Target, a NusB/RsmB/TIM44 domain-containing protein from Alphaproteobacteria: MDNKTKFKTRLAAVQLVSQQLINKEDIELLKVDFDNNYRNTKLEQNSEKITYNINFLSKIIGYYKKIKFENISIEIDKLINFKRNFAKWDTLNQAIILVSISEIRNSNKDKTKIILNDYLEISKFFVTTKETKLINSILDKLIYDKK

Starting design, a 64-residue minibinder: SSIDNLILPVFKTQVDKGGDNEALNRTLRRLRKFLKFTKDPDSIKRAKKLIKKVKELIKENEKQ

The predicted pose of the binder on its target:
């Protein structure tokens, strides 16, 4: 699987988790709907098809389901002196952190930098440079600092 | 591009969520940043449509 397909699949995972955090729906139902009704379709007549790897997406969502929001929130709140608790953050920032840490913690350690770089590049489409730097700092602490 | 088609649903979800003007202005800044990166005409058109919606929501909140 090429790097562009991995990137797009990670982006799809961020979208699904962002939807779940807002709508509180079953993440597996959201994935089934995305796979059946958006994958290989065009959003506009002249646009490219939406493509990603369905099996890799299932794997990432599986990792996400293993983590508990409350546990990650406690970890983050202990690691930083941020004015607002993680649970109060914007859902898009939450989704990026939750998806990335789930994949990193369930992958070989030699892939950590590659995976981290992909999620930081994904964040640049959505959030400010300041927010991307904050996400990088938080993920670095979650990955490398002892609890 | 196919990447844009995965990005734009995320923005639409954030716009549909709505919220107070702090949240809406955050979404607006994110959409404007996306416009700096995207070159696809259809993606530009869709992002501008979302921006118009966010500005309308901000104005609705300010009338209260």
């Amino acid at each position: 699987m090429d790097n562009k397909t991995k990137f797009k699949t990670r982006l799809a995972a961020v979208q699904l988790v962002s939807q779940q955090l807002i709508n509180k729906e079953d993440i597996e139902l959201l994935k089934v709907d995305f796979d059946n009704n958006y994958r290989n379709t065009k959003l506009e007549q002249n646009s490219e098809k939406i493509t990603y790897n369905i099996n890799f997406l299932s794997k990432i969502i599986g990792y996400y389901k293993k983590i508990k929001f409350e546990n990650i929130s406690i970890e983050i709140d202990k690691l930083i002196n941020f004015k607002r608790n993680f649970a109060k953050w914007d859902t898009l920032n939450q989704a990026i952190i939750l998806v990335s840490i789930s994949e990193i913690r369930n992958s070989n350690k030699d892939k950590t930098k590659i995976i981290l770089n992909d999620y930081l590049e994904i964040s640049k489409f959505f959030v400010t440079t300041k927010e991307t730097k904050l996400i990088n700092s938080i993920l670095d602490k979650l990955i490398y600092d002892k609890k | 591009s196919s990447i844009d088609n995965l990005i734009l649903p995320v923005f639409k979800t954030q716009v549909d969520k709505g919220g107070d003007n702090e949240a809406l202005n955050r979404t607006l800044r994110r959409l404007r940043k996306f416009l700096k990166f995207t070159k696809d005409p259809d993606s530009i058109k869709r992002a501008k449509k979302l921006i118009k919606k966010v500005k309308e929501l901000i104005k609705e909140n300010e009338k209260q």

The site is a largely helical surface of the target, where the nonpolar side chains of Phe7, Leu11, Phe34, Leu43, Ile50, Leu92, Phe125 and Phe126 lie among polar ones such as Gln15, Ser18, Glu44, Arg84 and Asp90. The binder lays its first helix along this surface, while its second helix reaches the region around target Asp90 and Phe126 and its third approaches target Leu43 and Glu44. All structures and effects on binding described here come from computation, not measurement.

Each mutant is built on and compared with the current lead, initially the starting design. Swaps always refer to the binder.

The double swap Phe11Lys and Phe37Leu is computed to be strongly unfavorable. Binder Phe11 rests against target Phe126, whereas binder Phe37 has no consistent contact with the target, and the mutant cannot be placed with confidence. A charged lysine is probably a poor partner for an aromatic ring, but the second swap could also disturb the binder's fold, and the two effects cannot be separated.

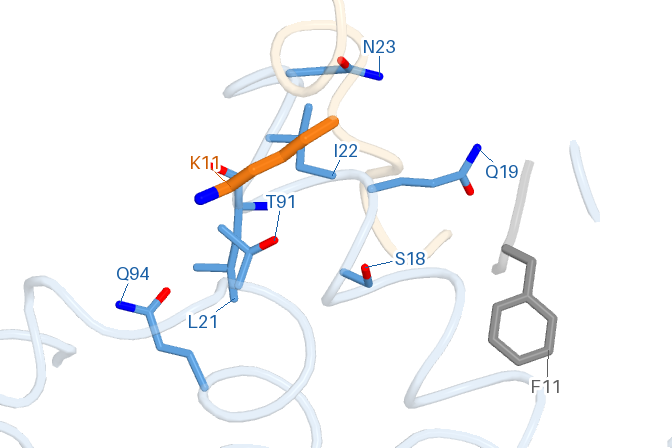
Phe11Lys, overlaid on the earlier pose near target Ser18, Gln19, Ile22 and Thr91, with the old side chain in gray, the new one in orange and target residues in blue. Only one of the repeated predictions is pictured each time, with dashes for its possible hydrogen bonds; the text goes by what most predictions agree on, which may be fewer bonds.

Thr13Phe comes out far behind in the prediction. The small threonine only grazes target Gln15, Gln19 and Ile22, and with phenylalanine no reliable binding mode emerges. A bulky ring may simply not fit beside this mostly polar stretch of target helix.

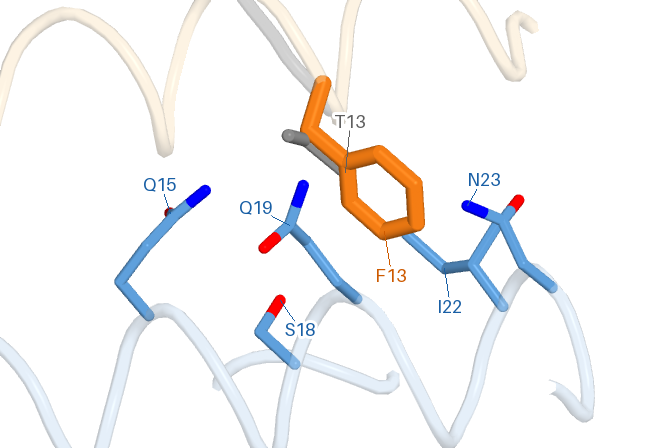
Thr13Phe, overlaid on the earlier pose beside target Gln15, Gln19 and Ile22.

Lys33Gln is predicted to be neutral. The lysine donates hydrogen bonds to the backbone of target Lys124 and Val127; the glutamine instead lies against target Thr128 and hydrogen-bonds to Thr129. A few first-helix contacts lapse, including the hydrogen bond from binder Ser2 to target Lys8. One set of polar contacts appears able to stand in for another here, and the swap is not kept.

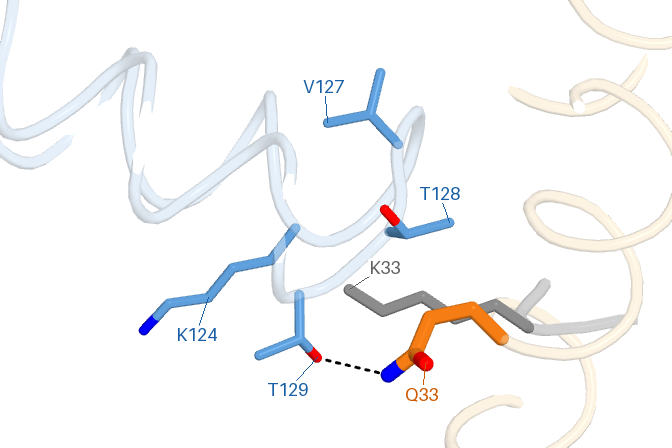
Lys33Gln with target Lys124, Val127, Thr128 and Thr129.

The charge reversal Arg26Glu is computed to be unfavorable. The arginine forms a salt bridge with target Asp90, despite lying near the like charge of target Arg84. Glutamate gives up that bridge and puts a negative charge next to Asp90, which plausibly explains the setback. Binder Lys17 also loses its hydrogen bond to target Thr91.

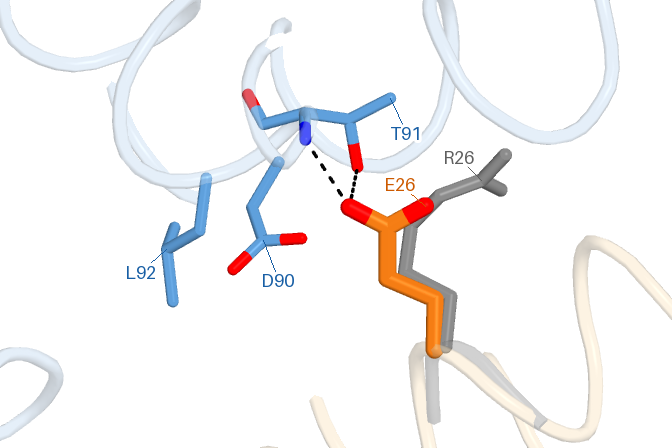
Arg26Glu near target Asp90, Thr91 and Leu92, with the old binder overlaid on the new pose.

For Ile7Asn, the predicted effect is severely deleterious. The isoleucine nestles against target Leu11, Phe125 and Phe126, and the mutant has no dependable docked structure. Asparagine is similar in size, but its amide needs hydrogen-bond partners that these nonpolar side chains cannot supply, so polarity is the likely problem.

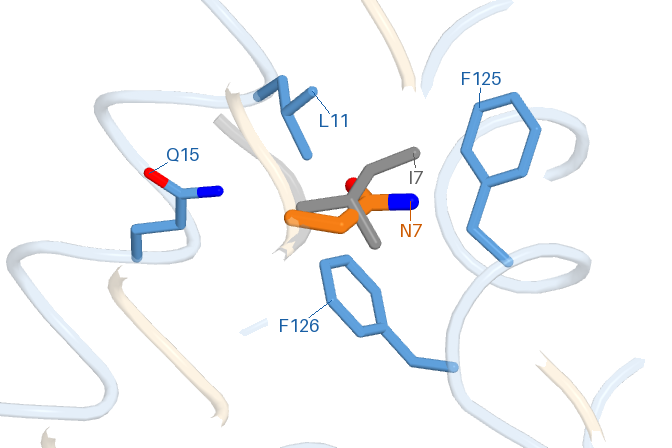
Ile7Asn with target Leu11, Phe125 and Phe126.

Leu6Ile falls far behind in the prediction. The leucine sits among target Lys8, Leu11, Ala12, Phe34 and Ile50, while its isomer leaves the complex poorly defined. Isoleucine is comparably hydrophobic but branches closer to the backbone, which suggests that this pocket selects for shape as well as nonpolar character.

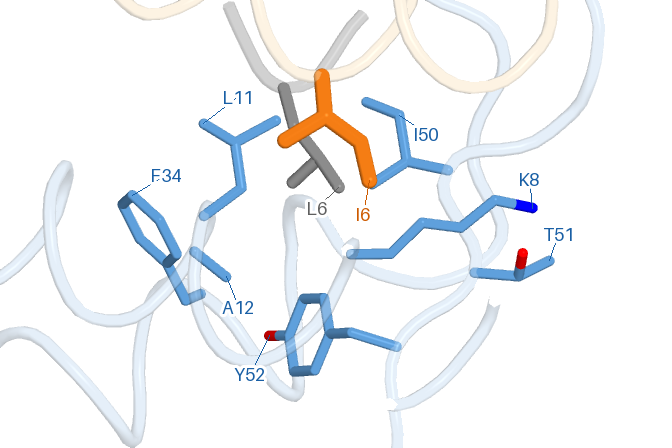
Leu6Ile among target Lys8, Leu11, Ala12, Phe34 and Ile50.

Phe34Val is computed to be highly unfavorable. Binder Phe34 makes only glancing contact with target Phe125, yet the valine mutant yields no trustworthy pose. The interface contacts do not explain so large an effect; the ring may help hold the binder's own helices in place.

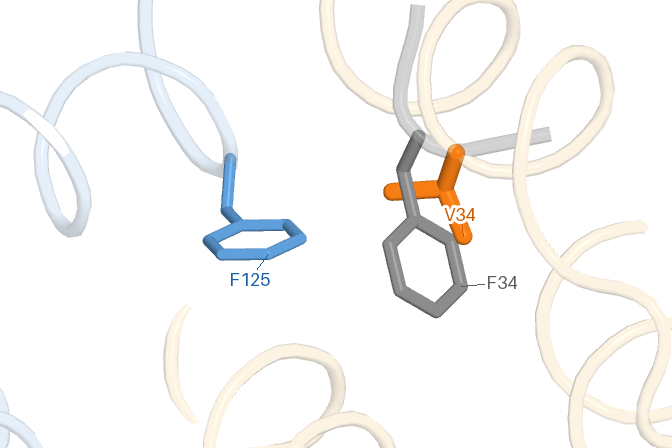
Phe34Val near target Phe125.

Arg30Asn comes out ahead in the prediction and becomes the current lead. The arginine forms salt bridges with target Asp90 and Glu131, lies against Leu92, Phe126 and Val127, and hydrogen-bonds to the Phe126 backbone. The shorter asparagine preserves that backbone bond and touches target Phe125 and Phe126, while binder Arg26 picks up a salt bridge to Glu131 and a contact with Thr128. Binder Arg26 may thus compensate for the missing charge, though with some other contacts also lost, the source of the gain is unclear.

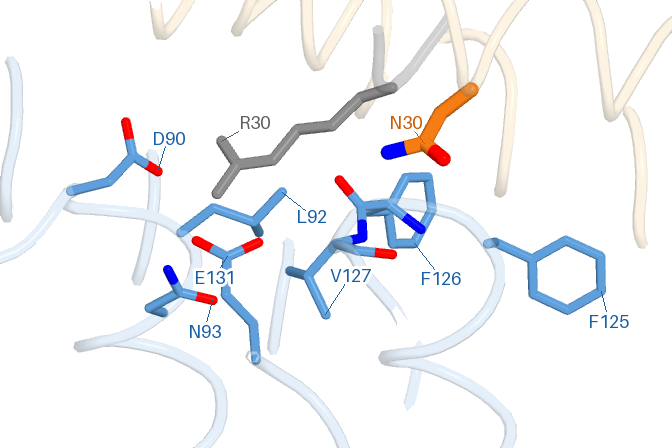
Arg30Asn with target Asp90, Leu92, Phe125, Phe126 and Glu131.

Together, Lys17Phe and Arg46Gln are predicted to be strongly deleterious. In the current lead, binder Lys17 lies along target Ile22 and pairs with Asp90, and binder Arg46 touches target Leu43. The phenylalanine finds no stable partner, and the glutamine merely brushes target Glu44. The binder also shifts, with its Ser2 losing hydrogen bonds to target Lys8 and Glu48. Removing positive charges near acidic target residues may be costly, but neither swap can be blamed individually.

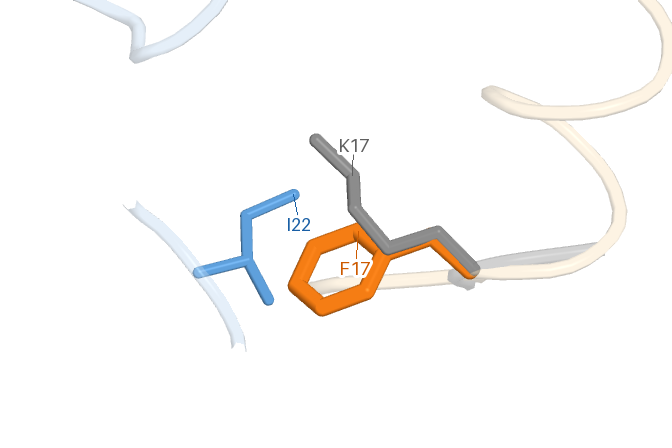
Lys17Phe near target Ile22, with the old binder overlaid on the new pose.

The mutant carrying Ser1His and Gln14Met trails the current lead by a wide computed margin. Binder Ser1 has only a faint contact with target Glu48, while binder Gln14 hydrogen-bonds to target Ser18 and leans on Leu92. No convincing complex is obtained after the swaps. Methionine retains the length of glutamine without its polar end, a possible cause, although the histidine may contribute too.

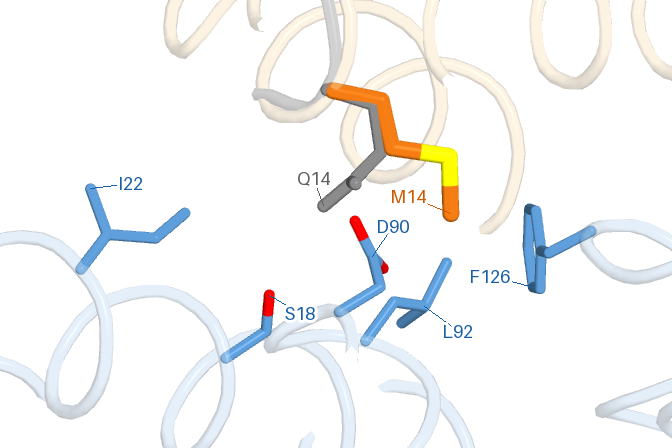
Gln14Met, overlaid on the earlier pose near target Ser18, Asp90 and Leu92.

Asn5Gln combined with Thr13Ser is computed to be very unfavorable. Binder Asn5 touches target Leu43 and Ile50 and hydrogen-bonds to the Glu48 backbone; the longer glutamine touches Glu48 and Ile50 but loses both that bond and Leu43. Binder Thr13 hydrogen-bonds to target Gln15 in the current lead, whereas serine makes no lasting contact. The bond between binder Gln14 and target Ser18 also disappears. Both swaps are chemically conservative, so precise side-chain geometry seems to matter at one or both positions.

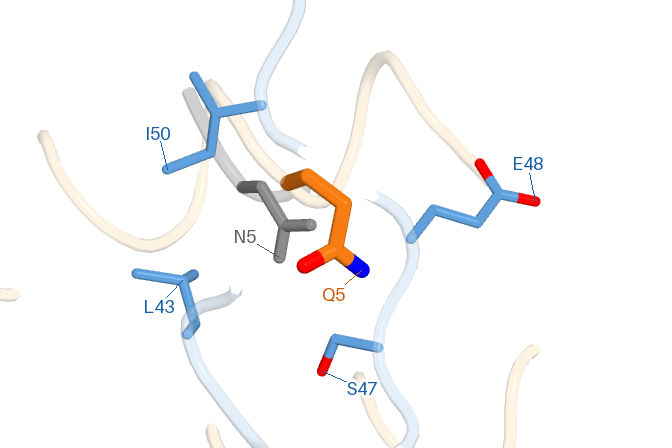
Asn5Gln with target Leu43, Glu48 and Ile50.

Pairing Leu6Tyr with Phe11Pro is predicted to be deeply deleterious. The original residues contact the target's Leu11, Phe34 and Ile50 pocket and its Phe126, respectively, and the mutant lacks a credible pose. Tyrosine may be too large for a pocket that already disfavors isoleucine, and proline, with no backbone amide hydrogen, may distort the first helix. Either could suffice.

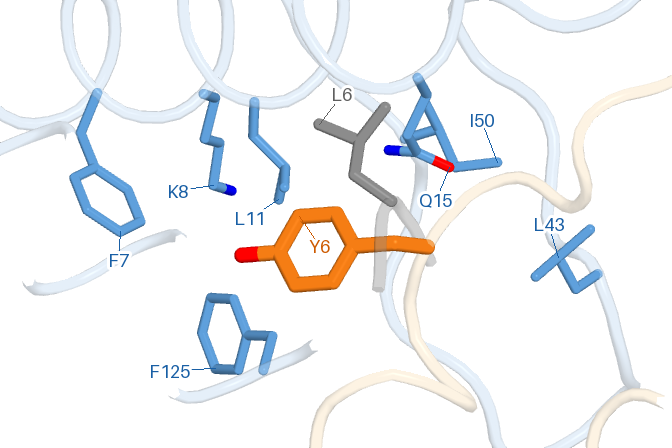
Leu6Tyr with target Lys8, Leu11, Leu43 and Ile50.

Gln14Ile ends up far behind in the prediction. In place of a glutamine that reaches target Ser18 and Leu92, the mutant has a short, branched, nonpolar residue, and its placement becomes uncertain. Together with the methionine mutant, this suggests that the position prefers a flexible side chain with a polar tip.

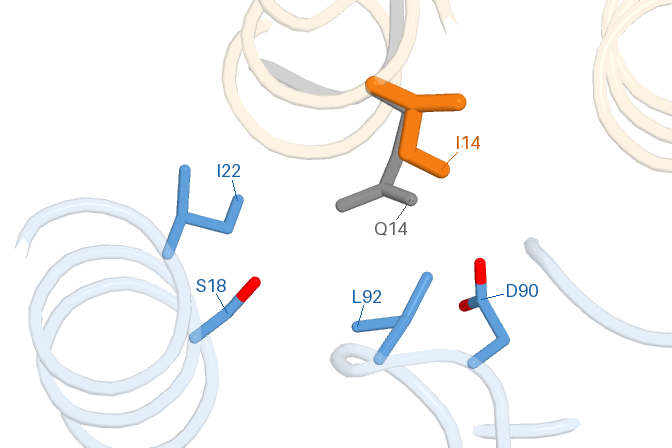
Gln14Ile, overlaid on the earlier pose near target Ser18, Ile22, Asp90 and Leu92.

Pro9Ile is computed to be strongly favorable, and this mutant takes over as the current lead. The proline only skims target Gln15 and Tyr38, whereas isoleucine settles against Gln15, Phe34, Tyr38 and Leu43. Binder Ser2 gains hydrogen bonds to the backbone of target Lys49 and to both the backbone and side chain of Thr51. The isoleucine probably fills an underused, largely hydrophobic recess, and removing proline may also make the helix more regular. The gain comes despite the loss of the hydrogen bond between binder Gln14 and target Ser18.

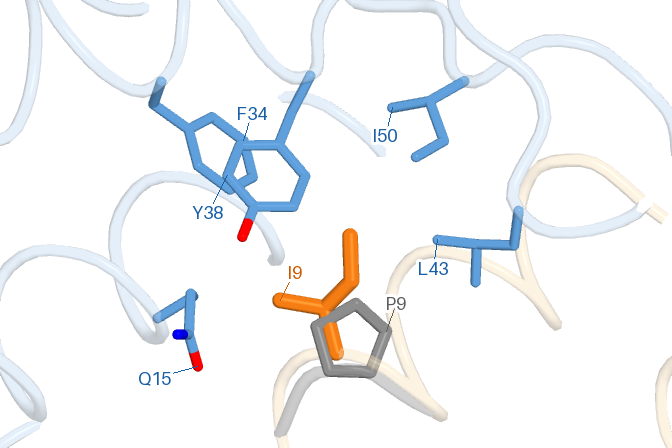
Pro9Ile with target Gln15, Phe34, Tyr38, Leu43 and Ile50.

The prediction for Gln14Lys is deleterious. Lysine keeps the glutamine's contact with target Leu92 and adds a salt bridge to Asp90, while binder Arg26 loses its bridge to target Glu131. Binder Lys17 already pairs with Asp90, so another positive charge may bring more crowding than attraction. A new salt bridge evidently does not guarantee a better design.

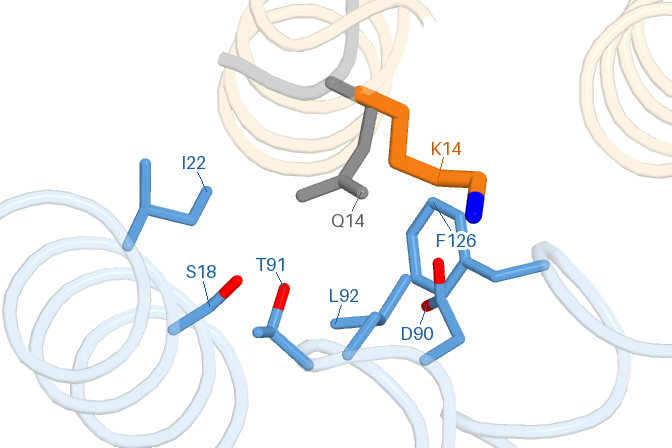
Gln14Lys with target Ser18, Asp90, Thr91 and Leu92.

Lys17Arg leaves the prediction essentially unchanged. Like the lysine, arginine lies along target Ile22, forms a salt bridge with Asp90 and hydrogen-bonds to Thr91. Either long, positively charged side chain appears to serve, and the current lead retains lysine.

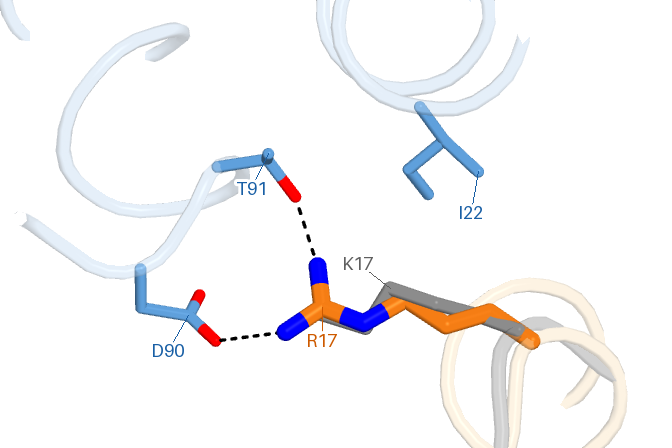
Lys17Arg with target Ile22, Asp90 and Thr91.

Phe11Leu together with Asn30Arg is predicted to be beneficial, and both swaps are kept. Leucine maintains the nonpolar contact with target Phe126. The restored arginine keeps the hydrogen bond to the Phe126 backbone and adds a salt bridge to target Asp90, a hydrogen bond to Asn93 and a contact with Leu92. Elsewhere, binder Ile3 meets target Phe125, binder Leu8 meets target Leu43 and binder Gln14 regains target Ser18, while binder Arg26 lets go of target Glu131. Neither swap is tested alone here. Since asparagine was earlier preferred to arginine, either the leucine drives the gain or the preference at position 30 depends on the surrounding sequence.

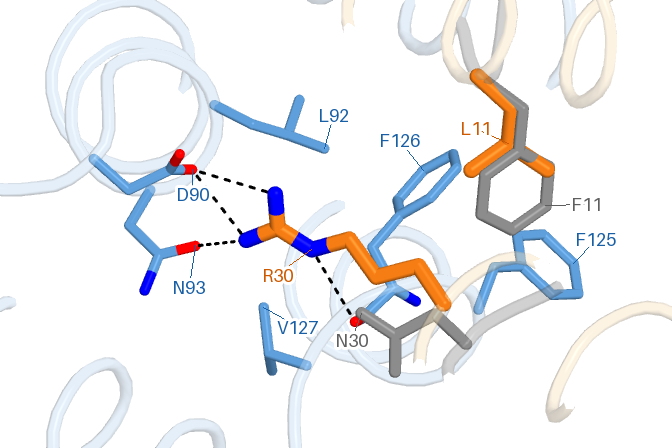
Asn30Arg and Phe11Leu with target Asp90, Leu92, Asn93 and Phe126.

Ile3Tyr with Val10Gly comes out a long way behind in the prediction. Tyrosine keeps the isoleucine's contacts with target Lys4, Phe7 and Lys8 but loses Phe125. The valine rests on target Gln15, Leu92 and Phe126, whereas glycine retains only a trace of contact with Gln15. Binder Ser2 loses its hydrogen bonds to the backbone of target Lys49 and Thr51, although binder Thr13 gains one to target Gln19. Glycine may leave a cavity and loosen the helix, but its share of the loss cannot be separated from the tyrosine's.

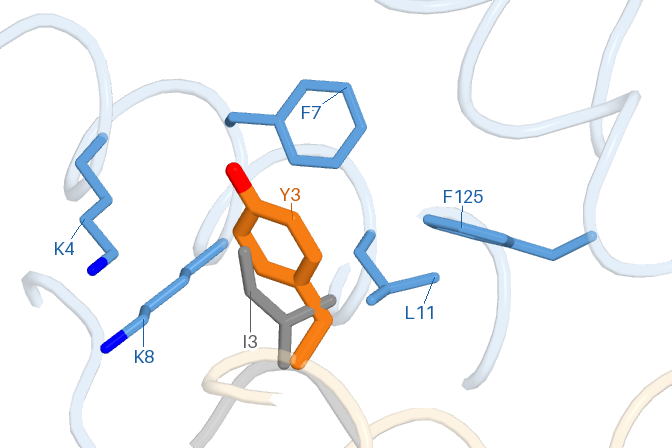
Ile3Tyr with target Lys4, Phe7, Lys8 and Phe125.

The best design overall is the mutant that introduced Phe11Leu and Asn30Arg. Because position 30 has returned to arginine, it differs from the start only by Pro9Ile and Phe11Leu. It is predicted to be far better than the starting design, with a confidently modelled interface.

Final design: SSIDNLILIVLKTQVDKGGDNEALNRTLRRLRKFLKFTKDPDSIKRAKKLIKKVKELIKENEKQ

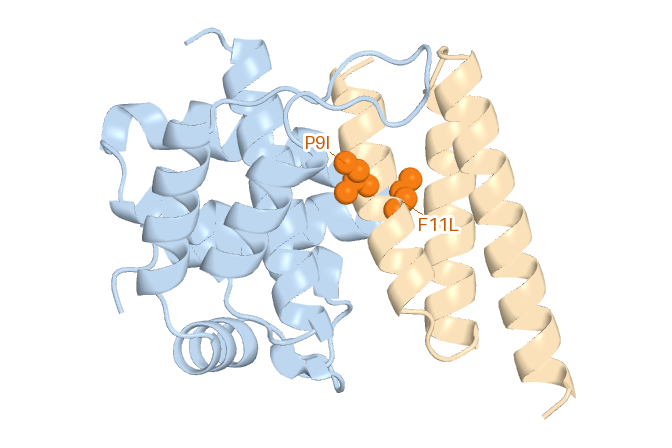
The final complex, with the target in pale blue, the binder in pale orange and the side chains that differ from the start as orange spheres.

For this target, the predictions favor a binder whose first helix presents a closely fitted nonpolar face. They support leucine at position 6 for the pocket around target Leu11, Phe34 and Ile50, isoleucine at 7 against target Phe125 and Phe126, and isoleucine at 9 against target Phe34, Tyr38 and Leu43. Binder Ile3, Val10 and Leu11 complete this face, though the evidence for them comes only from double swaps. Binder Phe34 is worth keeping despite its slight contact with the target.

Around that face, the predictions favor polar residues of suitable reach: binder Ser2 and Asn5 hydrogen-bond to the target loop from Glu48 to Thr51, a small Thr13 meets target Gln15, and an uncharged Gln14 meets target Ser18. Near target Asp90, they favor lysine or arginine at 17 and arginine at 26. Position 30 can reach the target Phe126 backbone with either arginine or asparagine, and position 33 accepts lysine or glutamine. Disfavored choices are a polar residue at 7, a change of shape at 6, proline at 9, a bulky ring at 13, a nonpolar or positively charged residue at 14, and a negative charge at 26 facing target Asp90.